Designing a nanobody against a DUF1507 domain-containing protein

The target is a DUF1507 domain-containing protein from Lactobacillales.

Target sequence: MNDSKTVGVLKKNADNIYQLILRQKEHLCLAQCPAFEEVIDTQLFGLSKQLDFAVQIGKIDEDKSHEILNHLEKALNEVYQESHEIIKKEKLNETTKTTD

Starting nanobody, numbered sequentially along its chain: QVQLQESGGGLVAAGGSLRLSCAASGNTLRIGYMGWYRQAPGKERELVASIFSDGTTKYADSVKGRFTISRDNAKNTVYLAMASLKPEDTAVYYCAAPYSWLEALFNPNDLDGGYWGQGTQVTVSS

Predicted structure:
């Protein structure tokens, strides 16, 4: 197995999770999307195990593995923060025609 | 997709300061890395400073302690504060973002493609 294949798979898997997170920003699940949280948490856990393996076999260093996961975690936290702000704003407005 | 626009360059005396700005527009949600690069006449382009979305910053040895990269997520803008400027800092400065932030993690000194600004000239006189 060459380094470009292993790193390529890790990049693809990490980017897939990042794209899933970005799609939630666009749709902004209200803070009541527990299925999304479970899917993302499961995907992040799986990636962390793939990264742990790649570190153990010398294909990626530990600092790089940490950076990948940190970036994904921050992106996810931004989605959570935006969802909280939207819900807060909707409660304050008490507007108007929206049905749940 | 993403457009990058540098500003803030100009002529400055040695020992002076400048602040460069790189404004990003378009589908900016994908930007997880921004790098400042420079190219002096007759030289290869080099990485000067970089910032990831997690706040991690890195600097070339030649500018460490003099340059500071920072990010304003609300404005989708990255800054390069340059202090104690020297004539050897004279170059065209470019900001760049890779197609995927993962490319910057693995190949930070030579982004293979990506989004690049037009560049802004910085000239430091003796």
């Amino acid at each position: 197995m060459n380094d470009s294949k292993t790193v390529g798979v890790l990049k693809k898997n990490a980017d897939n999770i990042y794209q899933l997170i970005l799609r939630q920003k666009e749709h902004l699940c209200l803070a009541q999307c527990p299925a999304f949280e479970e899917v993302i948490d499961t995907q992040l856990f799986g990636l962390s195990k793939q990264l742990d393996f790649a570190v153990q076999i010398g294909k990626i260093d530990e600092d790089k593995s940490h950076e990948i996961l940190n970036h994904l975690e921050k992106a996810l936290n931004e989605v959570y923060q935006e969802s909280h702000e939207i819900i807060k704003k909707e409660k304050l407005n008490e507007t108007t025609k929206t049905t749940d | 997709q993403v457009q990058l626009q540098e500003s803030g360059g100009g002529l400055v005396a040695a020992g002076g300061s400048l602040r460069l700005s790189c404004a990003a527009s378009g589908n900016t949600l994908r930007i997880g890395y921004m790098g400042w690069y420079r190219q002096a006449p007759g030289k290869e382009r080099e990485l000067v400073a970089s910032i990831f979305s997690d706040g991690t910053t890195k600097y070339a040895d030649s500018v460490k302690g003099r340059f500071t990269i920072s990010r304003d997520n609300a404005k989708n803008t990255v800054y390069l504060a340059m202090a104690s400027l020297k004539p050897e800092d004279t170059a065209v400065y470019y900001c760049a973002a890779p197609y995927s932030w993962l490319e910057a993690l693995f190949n930070p000194n030579d982004l293979d493609g990506g989004y690049w600004g037009q560049g802004t000239q910085v000239t430091v006189s003796s």

All structures and changes in binding described here are computed predictions, not laboratory measurements.

What does p.Trp101Gly in the binder's CDR3 do? Predicted binding is weaker, and the starting design remains the incumbent, the best so far. Trp101 rests against target Tyr18, His71 and Leu72. The variant cannot be placed reliably, but glycine presumably leaves that aromatic and hydrophobic patch uncovered.

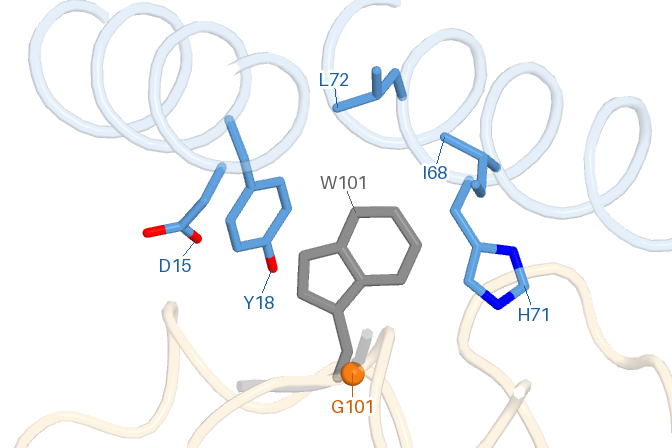
The p.Trp101Gly variant is overlaid on the incumbent's pose, with the old side chain gray, the new residue orange, and target residues including Tyr18, His71 and Leu72 blue. Dashes in these pictures mark polar contacts in a single prediction; some don't hold up in repeat predictions, and the text doesn't count them.

How does p.Gly32Gln in CDR1 fare? Predicted affinity is about the same, so the replacement is not kept. Gly32 only grazes target Tyr18, whereas glutamine lies against it. An added contact need not bring a net benefit.

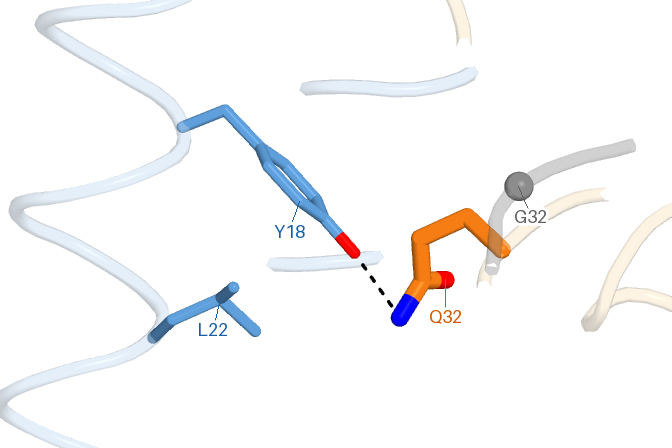
Replacement p.Gly32Gln is shown with target Tyr18 and Leu22.

What follows from p.Leu29Trp + p.Phe52Leu + p.Phe106Asp? The variant scores below the incumbent and is dropped. Binder Leu29 skims target Leu22, Phe52 meets target His71, and Phe106 nestles among target Val7, Lys11, Ile60, Lys64 and Ile68. The new contacts are uncertain. Burying aspartate among aliphatic groups could be costly, although the other replacements may also contribute.

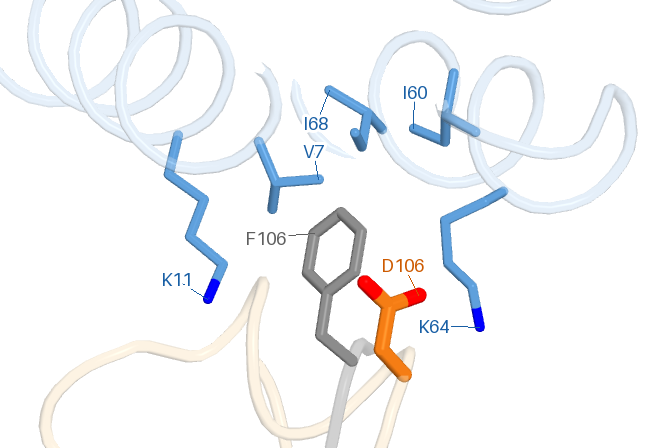
Replacement p.Phe106Asp is overlaid on the incumbent's pose among target Val7, Lys11, Ile60, Lys64 and Ile68.

How does p.Trp101Asn + p.Leu102His + p.Phe106Trp compare? The modelled interaction gets weaker, so the incumbent stays. All three original CDR3 residues press against the target, with Leu102 contacting its Lys11, Ala14, Asp15 and Ile68. No dependable arrangement emerges for the variant. Added polarity at 101 and 102, or extra bulk at 106, may spoil the fit.

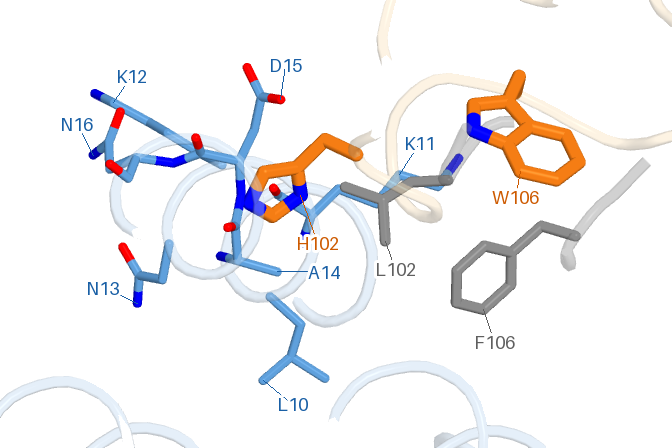
Replacements p.Leu102His + p.Phe106Trp are overlaid on the incumbent's pose near target Lys11, Ala14 and Asp15.

What happens with p.Phe52Thr + p.Phe106Val + p.Leu111Ala? Predicted affinity falls, and none is retained. Smaller side chains replace the rings facing target His71 and the patch around target Ile68, while binder Leu111 has no consistent contact to lose. Reduced packing is a plausible cause, though the variant's position is unresolved.

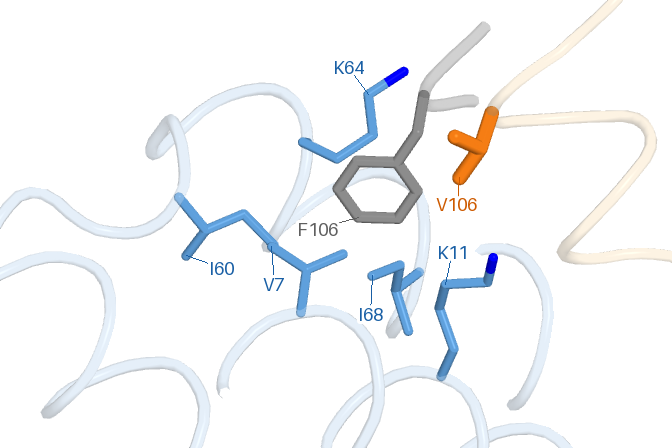
Replacement p.Phe106Val appears with target Val7, Lys11, Ile60, Lys64 and Ile68.

What is the effect of p.Leu29Tyr in CDR1? Predicted binding is weaker, leaving the incumbent in place. Leu29 only brushes target Leu22, and the tyrosine variant has no trustworthy placement, so the contacts do not explain the loss.

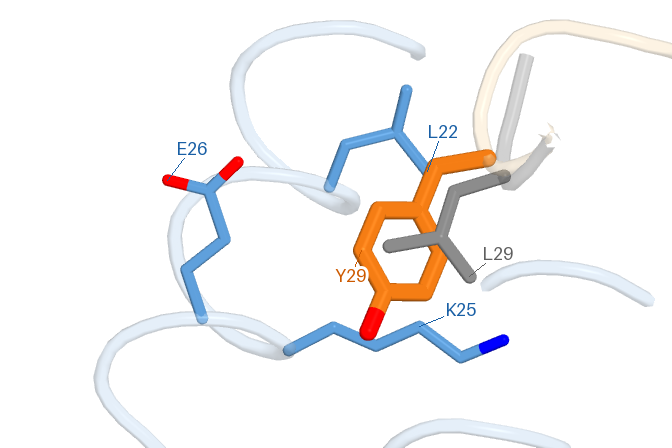
Replacement p.Leu29Tyr is overlaid on the incumbent's pose near target Leu22, Lys25 and Glu26.

Where does p.Leu29Ser + p.Arg30Ser + p.Thr56Ile stand? It is superior by the score and becomes the incumbent. Binder Ser29 still grazes target Leu22, and Ser30 loses arginine's hydrogen bond to target Gln19. In CDR2, Ile56 leans against target His71, where threonine has no lasting contact. That added nonpolar packing may drive the gain, but no variant isolates it.

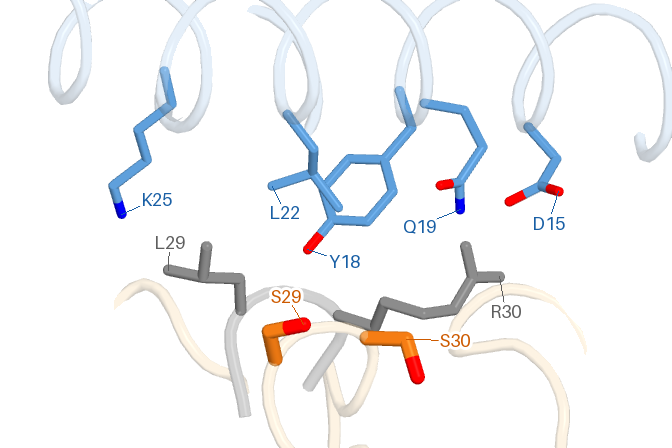
Replacements p.Leu29Ser + p.Arg30Ser are shown near target Tyr18, Gln19 and Leu22.

What does p.Gly32Gln do in this background? The modelled interaction is essentially unchanged, and glycine stays. Glutamine now both packs against target Tyr18 and hydrogen-bonds to it, replacing a glancing contact. The cost of immobilizing and desolvating it may cancel the benefit.

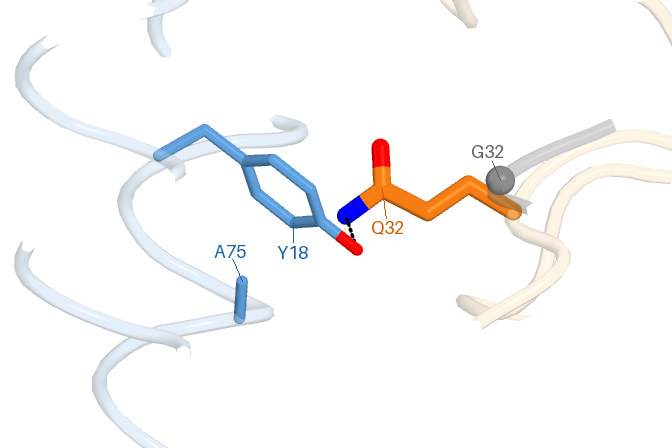
Replacement p.Gly32Gln appears with target Tyr18 and Ala75.

How does p.Ser53Gly + p.Asp54Gly + p.Phe106Leu fare? Predicted affinity falls sharply, and the variant is discarded. In CDR2, Ser53 skims target Tyr18, while Asp54 hydrogen-bonds to target His71 and rests against target Lys74. With no reliable structure for the variant, the reasons are inferred: adjacent glycines may loosen the loop and forfeit these contacts, and leucine may fill the Phe106 site poorly.

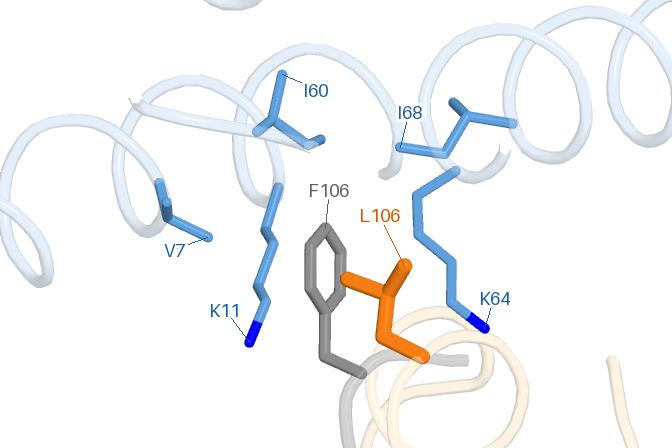
Replacement p.Phe106Leu is shown among target Val7, Lys11, Ile60, Lys64 and Ile68.

What comes of p.Asp112Gly in CDR3? Predicted binding is stronger, making this variant the incumbent. Neither residue touches the target consistently, so contacts do not explain the gain. Removing a charge or freeing the backbone might help the loop settle.

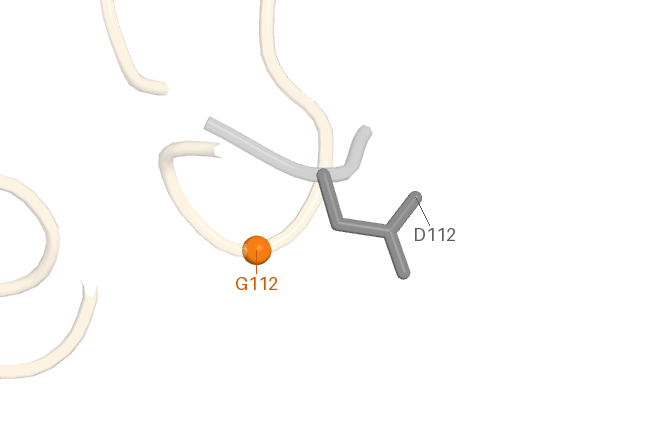
Replacement p.Asp112Gly is shown with no target residue close enough to draw.

How does p.Glu103Tyr in CDR3 compare? It scores far below the incumbent and is set aside. Glu103 forms a salt bridge with target Lys11. Tyrosine's placement is uncertain, but a neutral ring cannot supply that charge pairing, which probably accounts for the loss.

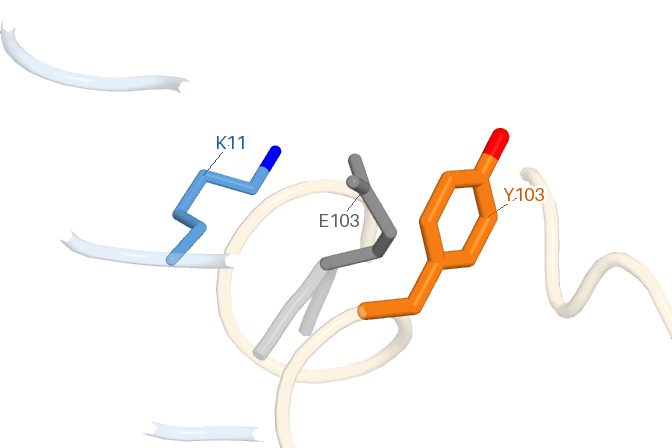
Replacement p.Glu103Tyr appears with target Lys11.

What happens with p.Ser30Asn + p.Glu103Leu + p.Phe106Met? The modelled interaction gets much weaker, and the incumbent holds. Binder Ser30 now lightly touches target Tyr18, Gln19 and Leu22, while the variant's contacts cannot be assigned. Losing the Glu103 charge again is a likely factor, possibly compounded by trading the rigid Phe106 ring for flexible methionine.

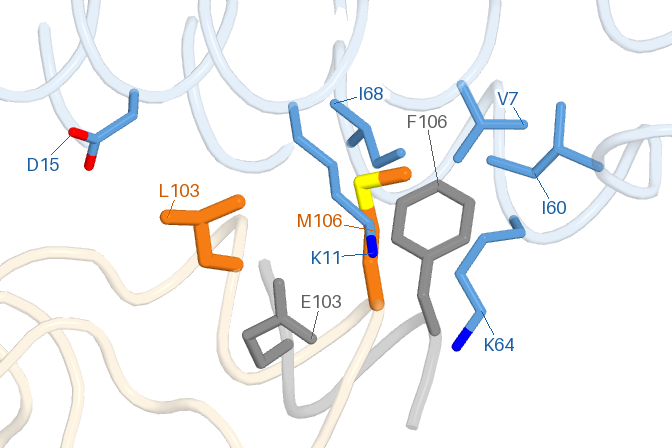
Replacements p.Glu103Leu + p.Phe106Met are shown near target Val7, Lys11, Lys64 and Ile68.

What is the effect of p.Leu105Ile in CDR3? Predicted affinity stays about level, so the incumbent is unchanged. Both side chains meet target Glu67 and Ile68, but packing replaces a backbone hydrogen bond to target Lys64. Elsewhere, binder Trp101 gains contact with target Ala14 and a hydrogen bond to target Asp15, while target His71 loses its hydrogen bond with binder Asp54 and its packing with binder Ile56. These shifts may offset each other.

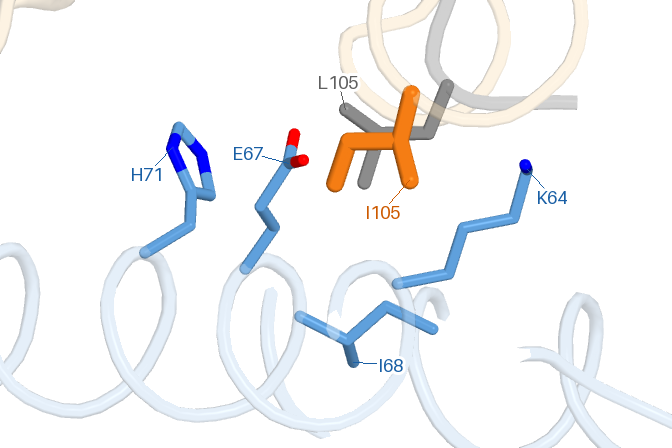
Replacement p.Leu105Ile appears with target Lys64, Glu67, Ile68 and His71.

Where does p.Trp101Tyr + p.Leu105Phe + p.Phe106Glu stand? It is markedly inferior by the score and goes no further. All three original residues contact target Ile68, and the variant finds no convincing position. Reshaping this hydrophobic cluster while adding a charge probably disrupts it, though the individual effects cannot be separated.

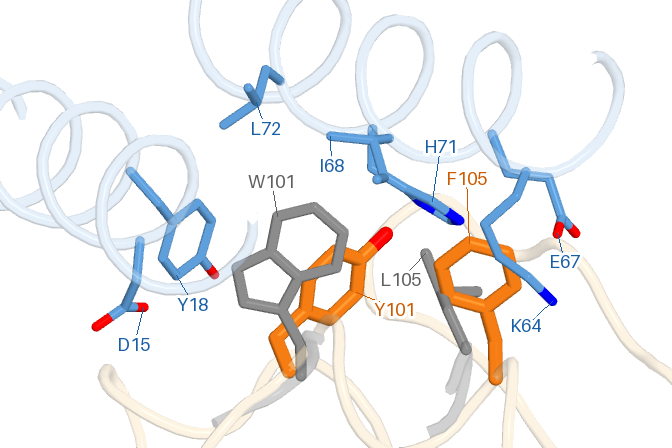
Replacements p.Trp101Tyr + p.Leu105Phe are overlaid on the incumbent's pose near target Tyr18, Lys64, Ile68 and His71.

What follows from p.Gly32Trp + p.Asp54Gln + p.Ile56Asp? Predicted binding is weaker, so the incumbent remains. Binder Trp32 covers target Tyr18 and His71, Gln54 keeps contact with target Lys74 and hydrogen-bonds to target Glu78, and Asp56 forms a salt bridge with that lysine. Binder Trp101 again gains its contacts with target Ala14 and Asp15. However, positions 54 and 56 both let go of target His71, which may outweigh these additions.

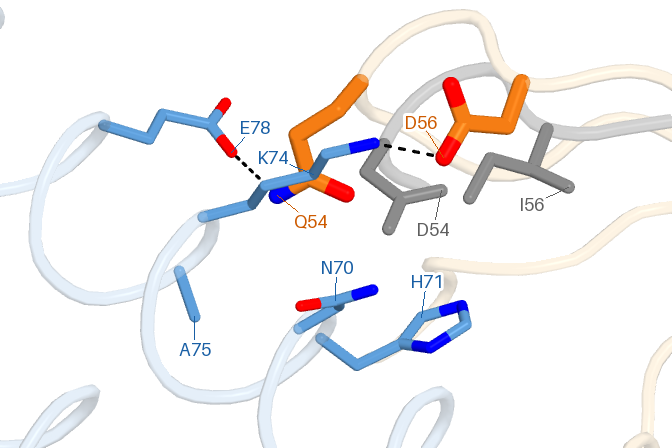
Replacements p.Asp54Gln + p.Ile56Asp are shown near target His71, Lys74 and Glu78.

How does p.Pro98Leu + p.Leu105Ile + p.Asp110Asn in CDR3 fare? Predicted affinity rises greatly, and the variant becomes the incumbent. Binder positions 98 and 110 make no persistent target contact before or after. Ile105 again trades the backbone hydrogen bond to target Lys64 for packing, and binder Trp101 hydrogen-bonds to target Asp15. Both changes also occur with p.Leu105Ile alone, without benefit. The gain therefore seems to need Leu98, Asn110 or both, perhaps acting through loop shape.

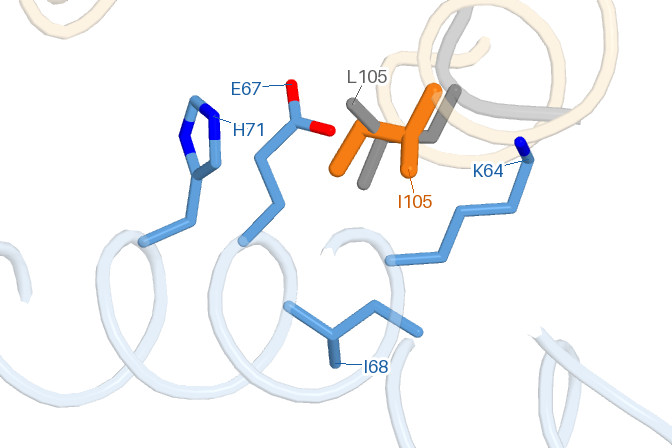
Replacement p.Leu105Ile is shown beside target Lys64, Glu67, Ile68 and His71.

The best design overall carries p.Leu29Ser + p.Arg30Ser + p.Thr56Ile + p.Pro98Leu + p.Leu105Ile + p.Asp110Asn + p.Asp112Gly. Its predicted binding is far stronger than the starting design's, and its interface is modelled with confidence.

Final sequence: QVQLQESGGGLVAAGGSLRLSCAASGNTSSIGYMGWYRQAPGKERELVASIFSDGITKYADSVKGRFTISRDNAKNTVYLAMASLKPEDTAVYYCAALYSWLEAIFNPNNLGGGYWGQGTQVTVSS

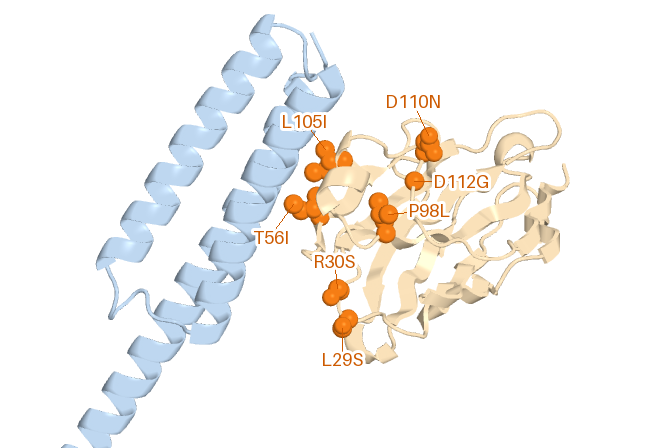
The final complex shows the target in pale blue and the binder in pale orange, with side chains that differ from the start as orange spheres.

The predictions favor a hydrophobic CDR3 surface laid against the target's helices. Binder Trp101 supplies a large ring for target Tyr18, Ile68, His71 and Leu72, and Leu102 offers an aliphatic side chain near target Ala14. Leucine or isoleucine suits binder position 105, and Phe106 fills the patch around target Val7, Ile60 and Ile68. Every variant replacing Phe106 scores lower, although each also changes other positions.

Around this core, the favored design pairs binder Glu103 with target Lys11, and binder Lys58, which is never varied, with target Glu67. Binder Phe52, Asp54 and Ile56 surround target His71 with nonpolar packing and a hydrogen bond. Away from the contacts, the predictions favor binder Gly112, and Leu98 with Asn110 when accompanied by Ile105. They argue against stripping the ring from binder position 101, removing the charge at 103, placing tyrosine at 29, or giving up contacts with target His71 for more polar contacts nearby.